Student: What surface does this nanobody cover on its target, a TF-B3 domain-containing protein from Brassicaceae?

The target sequence: MLTERGGGGFARDLSSNFLRKLPQDFLERTVHNLGDEVELKMVWGSSWMIPLVRNERGDVFFEKQKWCEFVDDNYITQDHFLAFKHVRDNYLCVIIFDENGIEIMEAPQPRSCCTSPGDSL

The starting nanobody: EVQLVESGGGLVQAGGSLRLSCAASGFTVRNSTIGWYRQAPGKQRVVVASIYSEGRTWYANSVKGRFTISRDNAKNTVYLQMNSLKPEDTAVYYCARFSGKGLGGFDSWGQGTQVTVSS

Computed backbone of the complex, before any changes:
Amino acid sequence: MLTERGGGGFARDLSSNFLRKLPQDFLERTVHNLGDEVELKMVWGSSWMIPLVRNERGDVFFEKQKWCEFVDDNYITQDHFLAFKHVRDNYLCVIIFDENGIEIMEAPQPRSCCTSPGDSL
Amino acid sequence: EVQLVESGGGLVQAGGSLRLSCAASGFTVRNSTIGWYRQAPGKQRVVVASIYSEGRTWYANSVKGRFTISRDNAKNTVYLQMNSLKPEDTAVYYCARFSGKGLGGFDSWGQGTQVTVSS
């Protein structure tokens, strides 16, 4: 078997429509059944388990509550561009580009009121 | 073999326009996500526009309203129409297909096409 049969990947942004739908062409290119859930893993190592739900037409979606948790945990906004890379089995690597098109390489942190980090050093 | 070849760059005055072309071979642009990246000297490569397989588009904030990505499935080509160009748009522009391989999941990083915007 010399040819790769897996699906590769797809990209999305968080505009107002159904961003949780996995593209049909990605699903058709994927030779492995993704099953009932996927692991979304960030380049910095954190991961989320997201159930997949299907409608009567056979469309596949990230389950809403877990998808929203993933989005919130990573501070993803509507201006971000997301790329999903199928690695193997049910494992997708997620690459996030910020509103300026720059890849986010480490876990984002919210700006918070500063607490003293102790004595200045 | 998958190839993307950029063309259409050049020197243009600020406020001017250029149309970049990305001719694809070895795959069908209709079924692919294609992005345009740019890299200015000494800067990292950044994505400026993408067109998804279903035809939706995404733009970086710095180019929204000025750049338009489109495709011609009959010519298997993706375009970047760049209007109201500014000196900060000066860069080498690359197109790439999202395949899940390569840097950031995009592959095919040919030589690119130089865009230079003079003030």
């Amino acid at each position: 078997m010399l040819t790769e049969r897996g699906g590769g990947g797809f990209a999305r942004d968080l505009s107002s429509n159904f961003l949780r739908k996995l593209p049909q062409d990605f699903l058709e290119r994927t030779v492995h059944n993704l099953g009932d859930e996927v692991e979304l893993k960030m380049v910095w190592g954190s991961s989320w388990m997201i159930p997949l739900v299907r409608n009567e037409r056979g469309d596949v979606f990230f389950e809403k509550q877990k998808w929203c948790e993933f989005v919130d945990d990573n501070y993803i906004t509507q201006d971000h561009f997301l790329a999903f890379k199928h690695v193997r089995d049910n494992y997708l690597c997620v690459i996030i580009f910020d509103e300026n098109g720059i890849e986010i390489m480490e876990a984002p942190q919210p700006r918070s009121c500063c607490t003293s980090p102790g004595d200045s050093l | 073999e998958v190839q993307l070849v950029e063309s259409g760059g050049g020197l243009v005055q600020a406020g001017g326009s250029l149309r970049l072309s990305c001719a694809a071979s070895g795959f069908t642009v209709r079924n692919s996500t294609i992005g345009w990246y740019r890299q200015a000297p000494g800067k990292q490569r950044v994505v400026v526009a993408s067109i998804y397989s279903e035809g939706r588009t995404w733009y970086a904030n710095s180019v929204k309203g000025r750049f338009t990505i489109s495709r011609d499935n009959a010519k298997n080509t993706v375009y970047l129409q760049m209007n109201s160009l500014k000196p900060e748009d000066t860069a080498v522009y690359y197109c790439a297909r999202f395949s899940g391989k390569g840097l950031g999941g995009f592959d095919s990083w040919g030589q690119g096409t130089q865009v230079t915007v003079s003030s």

Tutor: It covers strands bearing hydrophobic side chains, bordered by charged residues and acidic loops. All structures and binding changes here come from computational prediction, not laboratory measurement. Numbering runs sequentially along each chain, without an antibody scheme. Each mutant is built on the template, the best design so far.

Student: What does T33V+S53H+W58V do to the starting nanobody?

Tutor: Thr33 in CDR1 and Ser53 in CDR2 graze target Ala11 and Asp25, respectively. Trp58 in CDR2 rests against target Asp13 and Phe81 and hydrogen-bonds to the Asp79 backbone. The mutant is predicted to impair binding and has no reliable pose. Losing the large ring may be responsible, but that mutation is not isolated.

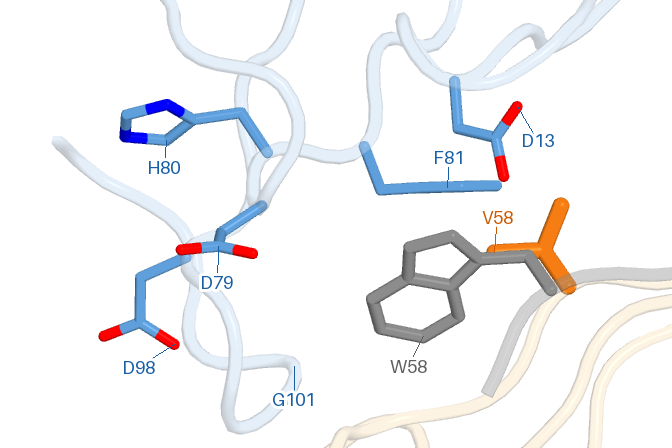
W58V near target Asp13, Asp79 and Phe81, with the old side chain gray, the new one orange and target residues blue. Each close-up shows one of several predicted models, with close polar atoms joined by dashes; the discussion ignores those that don't recur across predictions.

Student: And N31T?

Tutor: Asn31 in CDR1 brushes target Asp25 and Arg29. The swap is predicted to be harmless, but is not kept. Threonine still skims Asp25, suggesting a peripheral position.

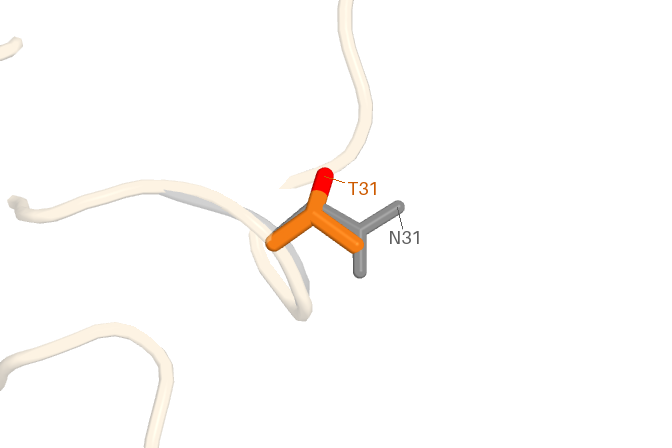
N31T, with the old binder laid onto the new pose and no target residue near enough to draw.

Student: What about N31D+R56S+G104K?

Tutor: Asn31 makes those light contacts, Arg56 in CDR2 forms a salt bridge with target Asp13, and Gly104 in CDR3 grazes target Ala83, Ile95 and Phe97. The predicted loss is large. With no dependable pose, the missing bridge and a lysine crowding hydrophobic surface are only possible causes.

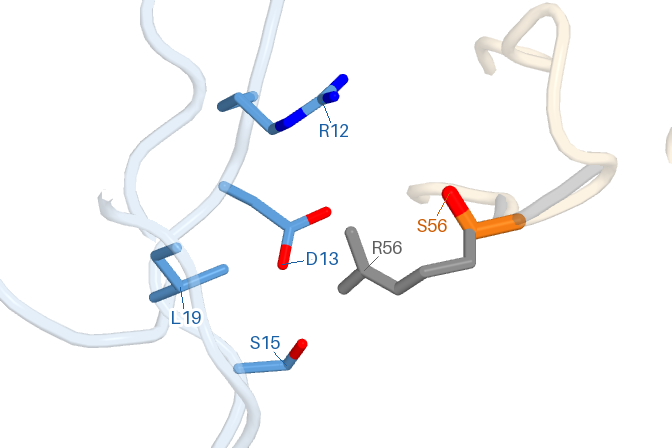
R56S, laid onto the earlier pose, near target Arg12 and Asp13.

Student: How does Y52D fare?

Tutor: Tyr52 in CDR2 lies against target Ala11, Arg12, Asp13 and Phe81, hydrogen-bonding to Asp13's side chain and backbone. The mutation is predicted to improve binding and enters the template. Asp52 only brushes Ala11 and Arg12. Elsewhere, binder Gly100 gains a backbone hydrogen bond to target Lys85, while binder Val46 leaves target Gly101. Attraction to Arg12 may help, though the contacts hardly explain the gain.

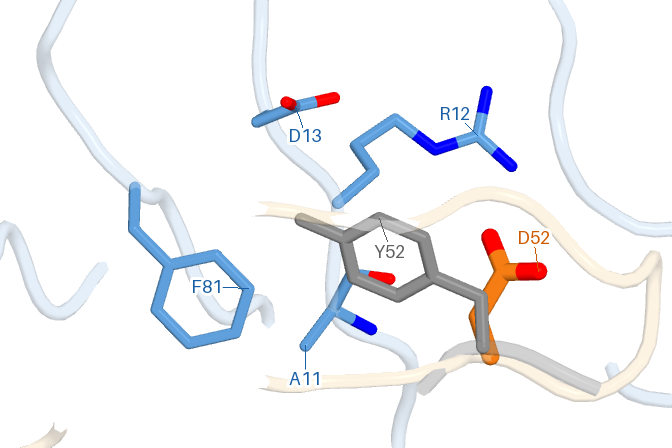
Y52D beside target Ala11, Arg12, Asp13 and Phe81.

Student: What happens with S53H+E54L+F106L?

Tutor: Ser53 now hydrogen-bonds to target Asp25, Glu54 rests on target Pro23 near that same acid, and Phe106 in CDR3 meets target Phe81. The mutant is expected to be a much weaker binder and cannot be placed confidently. Losing the hydrogen bond and aromatic packing may outweigh any relief of charge repulsion.

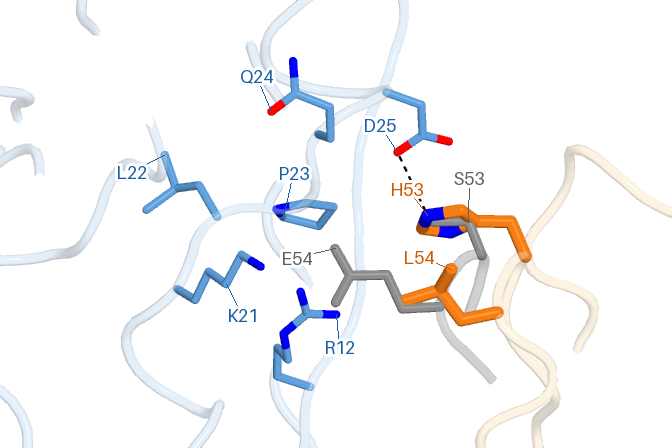
E54L and S53H near target Arg12, Pro23 and Asp25.

Student: And S50G+D52E+F106Y?

Tutor: Ser50 in CDR2 and Phe106 both contact target Phe81, while Asp52 skims target Ala11 and Arg12. This combination underperforms badly in silico, with no trustworthy pose. Packing around Phe81 may be sensitive to small changes, but no single mutation can be blamed.

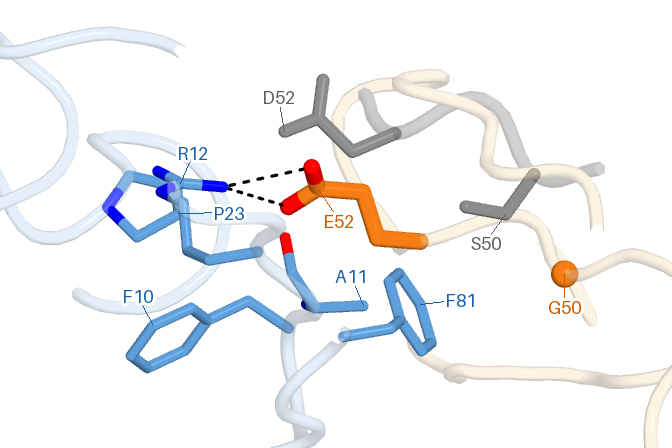
D52E and S50G near target Ala11, Arg12 and Phe81.

Student: What does W58K do?

Tutor: In this template Trp58 touches target Asp13, His80 and Phe81 and bonds to the Asp79 backbone. Lysine is predicted to be very harmful. No clear pose emerges; a flexible, charged chain probably cannot replace a broad ring, even with acids nearby.

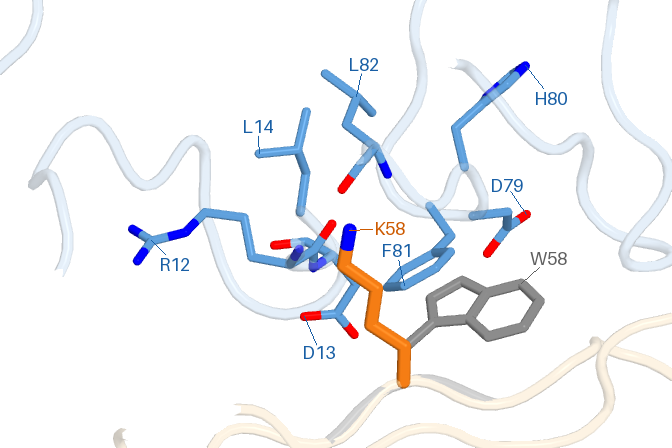
W58K, laid onto the earlier pose, near target Asp13, Asp79, His80 and Phe81.

Student: How about N31D+F98Y+G100H?

Tutor: Asn31 grazes target Asp25. In CDR3, Phe98 sits against target Gly9, Ala83, Phe84 and Lys85, and the Gly100 backbone bonds to that lysine. The result is a predicted loss. Asp31 still grazes Asp25, but the pose shifts: Tyr98 keeps only Ala83, His100 merely skims target Gly7 and Gly8, and binder Phe106 leaves target Phe81. The added hydroxyl or the bulk replacing glycine may unseat the loop.

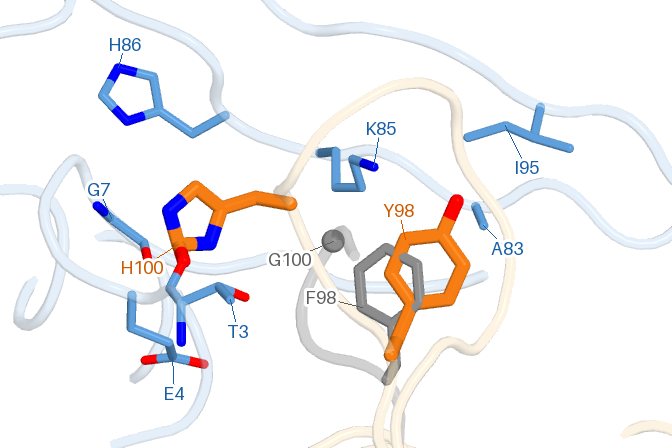
F98Y and G100H near target Gly7, Ala83 and Lys85.

Student: And W58H?

Tutor: This replaces the tryptophan lying on target Asp13, His80 and Phe81, and is predicted to impair binding severely. The pose is unresolved, suggesting that a smaller ring is insufficient even if it can donate a hydrogen bond.

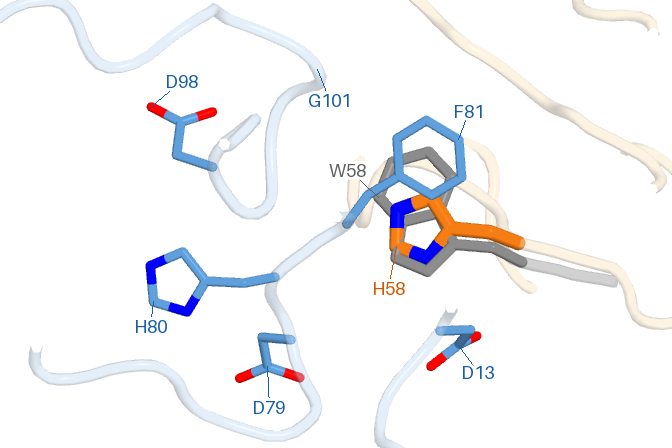
W58H near target Asp13, Asp79, His80 and Phe81.

Student: What comes of T57K+W58V+K101N?

Tutor: Thr57 brushes target Asp13, Trp58 holds its place by target Phe81, and binder Lys101 has no steady partner. The mutant is expected to bind far more weakly and lacks a reliable pose. Given the single mutations at position 58, losing tryptophan is the likeliest cause.

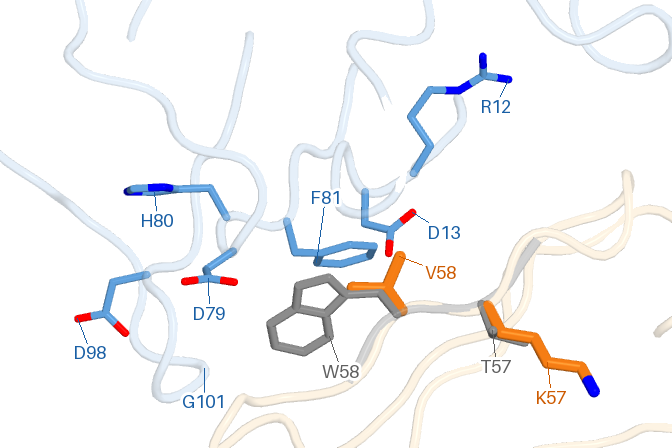
W58V and T57K, laid onto the earlier pose, near target Asp13, Asp79 and Phe81.

Student: And N31S+F98W+G104H?

Tutor: Asn31 skims target Asp25, Phe98 covers the target patch around Ala83, and Gly104 grazes target Ile95, Phe97 and Glu103. Predicted binding is about unchanged, so the template stays. Ser31 remains peripheral. Trp98 adds packing against target Phe10 and Ile95 and bonds to the Phe10 and Phe84 backbones, while His104 hydrogen-bonds to Glu103. The richer contacts do not explain the flat result.

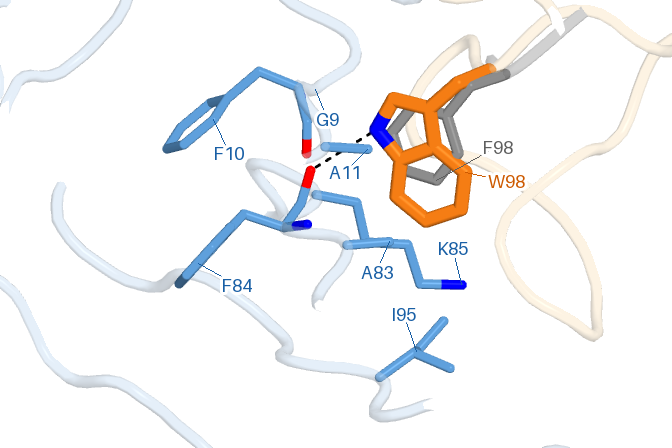
F98W near target Gly9, Phe10, Ala83, Phe84 and Ile95.

Student: What about W58P?

Tutor: Trp58 supplies ring packing and the bond to target Asp79. Proline brings a large predicted loss, with no credible pose. It can reproduce neither interaction and may also distort the binder's strand.

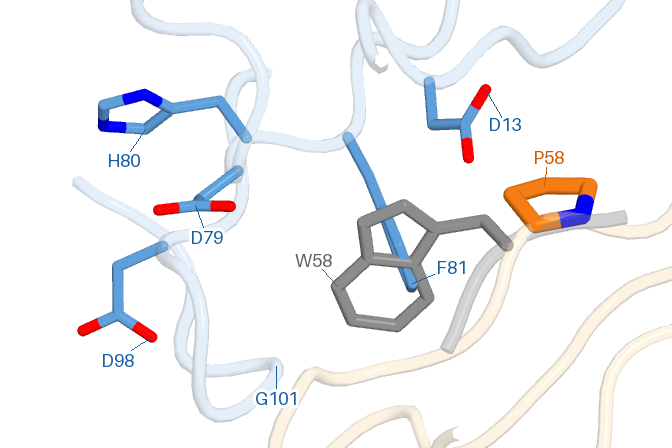
W58P near target Asp13, Asp79, His80 and Phe81.

Student: How does N31T+D52Y+R56G fare?

Tutor: Asn31 lightly touches target Asp25, Asp52 skims target Ala11 and Arg12, and Arg56 now sits near the like-charged Arg12. This mutant outperforms the template in silico and replaces it. Thr31 stays peripheral, Tyr52 regains Ala11, Arg12, target Phe81 and its bonds to target Asp13, and Gly56 has no steady contact. Binder Ser53 loses its bond to Asp25. Tyrosine may fit better without a bulky positive neighbour, though the contributions cannot be separated.

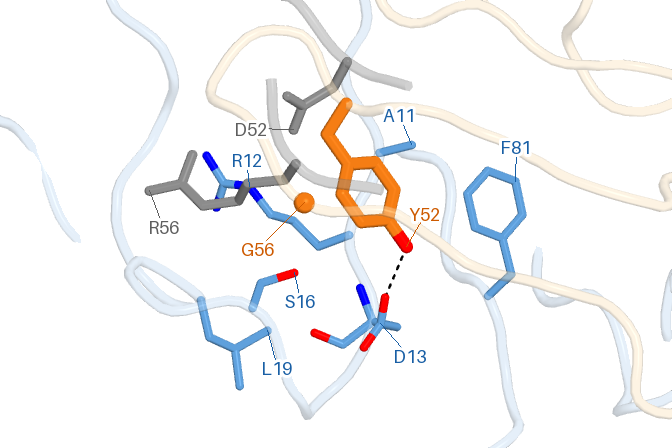
D52Y and R56G near target Ala11, Arg12, Asp13 and Phe81.

Student: And Y52R?

Tutor: Tyr52 has the packing and hydrogen bonds just described. Arginine is predicted to be very harmful. It lies against target Arg12 alone, so charge repulsion probably compounds the lost packing.

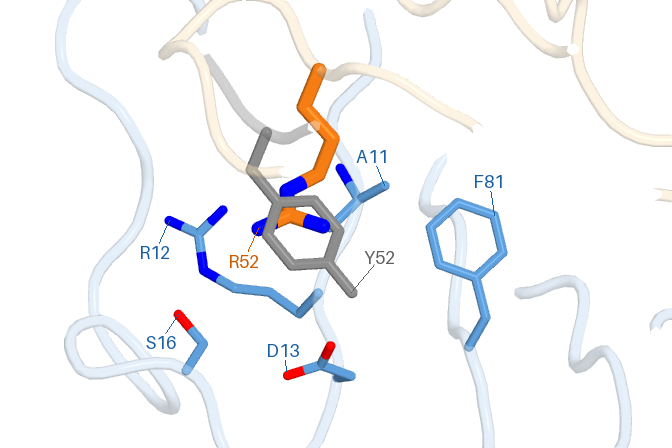
Y52R beside target Ala11, Arg12, Asp13 and Phe81.

Student: What does F98L do?

Tutor: Phe98 currently rests on target Gly9, Ala83 and Phe84. Leucine gives a predicted gain and is carried forward. It contacts target Gly9, Phe10, Ala83 and Lys85, the backbones of binder Gly104 and Gly105 gain hydrogen bonds to Lys85, and framework Gln44 reaches target Ile102. A smaller hydrophobic side chain may let CDR3 settle closer.

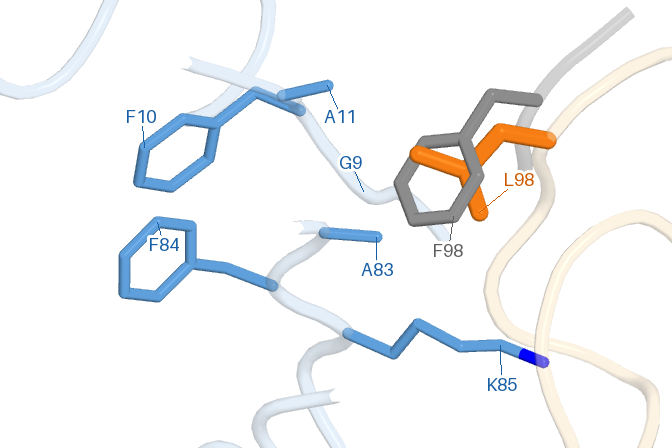
F98L near target Gly9, Phe10, Ala83 and Lys85.

Student: And L98W?

Tutor: Leu98 spans target Gly9, Phe10, Ala83 and Lys85. The mutant is expected to be a much weaker binder. Trp98 keeps all but Lys85, binder Gly105 loses its bond to that lysine, and binder Gln44 and Glu54 lose packing. Bulk may displace the loop. The earlier, neutral tryptophan mutant includes other mutations and is compared with phenylalanine.

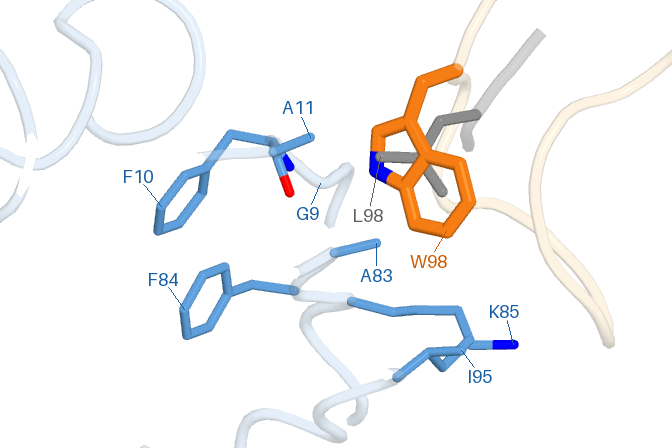
L98W near target Gly9, Phe10, Ala83 and Lys85.

Student: How about W58T?

Tutor: Trp58 still lies against target Asp13 and Phe81, bonded to the Asp79 backbone. Threonine is predicted to impair binding greatly, leaving no convincing pose. It is probably too short to span that surface.

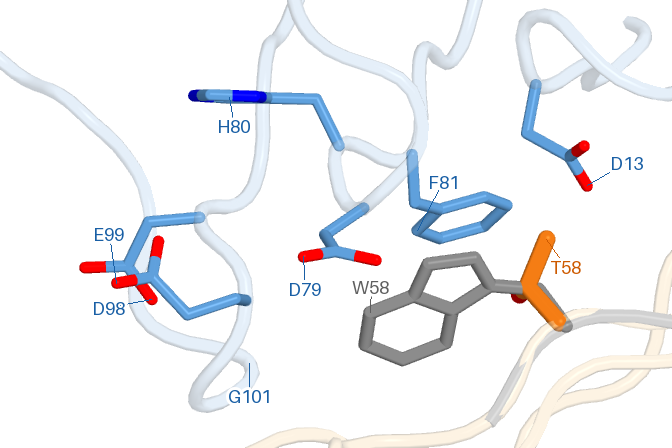
W58T, laid onto the earlier pose, near target Asp13, Asp79 and Phe81.

Student: What happens with Y52F?

Tutor: Tyr52 contacts target Ala11, Arg12 and Phe81 and hydrogen-bonds to Asp13. Removing its hydroxyl is predicted to be harmless, and the template stands. Phe52 loses Asp13 but keeps the other packing, suggesting that those hydrogen bonds are dispensable.

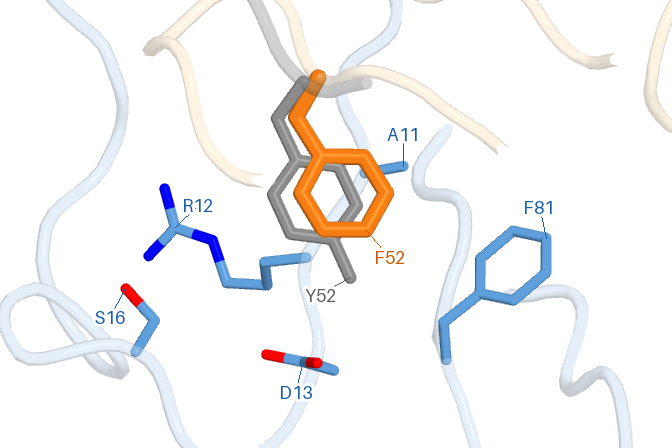
Y52F beside target Ala11, Arg12, Asp13 and Phe81.

Student: And G104Y?

Tutor: Gly104 bonds through its backbone to target Lys85. The mutation is neutral in silico and is not kept. Tyr104 only brushes target Lys85 and Glu103; neighbouring backbone bonds may be enough to hold the loop.

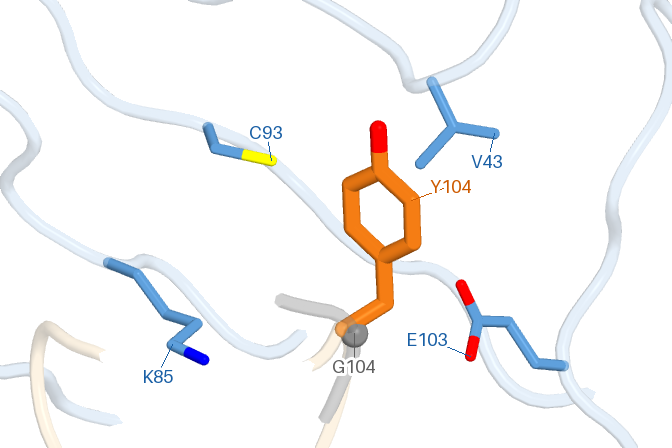
G104Y near target Lys85 and Glu103.

Student: Which design ranks best overall?

Tutor: The one carrying N31T+R56G+F98L relative to the start. It is expected to be a much stronger binder, though its modelled interface is only moderately confident.

Its sequence: EVQLVESGGGLVQAGGSLRLSCAASGFTVRTSTIGWYRQAPGKQRVVVASIYSEGGTWYANSVKGRFTISRDNAKNTVYLQMNSLKPEDTAVYYCARLSGKGLGGFDSWGQGTQVTVSS

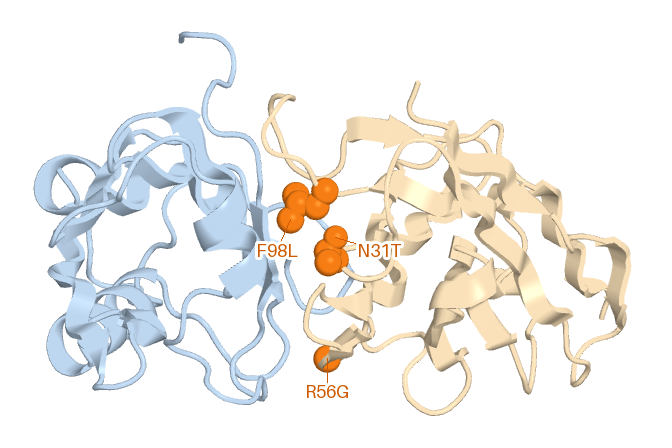
The final complex, with the target pale blue, the binder pale orange and side chains differing from the start as orange spheres.

Student: So what does this target want from a binder?

Tutor: The predictions favor surrounding target Phe81 with binder Ser50, Tyr52, Phe106 and especially Trp58, where every replacement tried underperforms. Position 52 accepts tyrosine or phenylalanine, and aspartate outperforms tyrosine when binder Arg56 is present. At position 98 they favor compact, hydrophobic leucine, with the glycine-rich CDR3 backbone bonding to target Lys85. The modelled framework contributes too: Val47 and Asn61 make backbone bonds with target Gly101 and Glu99, and Lys64 pairs with target Asp79. Binder positions 31 and 104 tolerate some variation. The predictions argue against replacing Trp58, enlarging Leu98 to tryptophan, or putting a positive charge at position 52 beside target Arg12.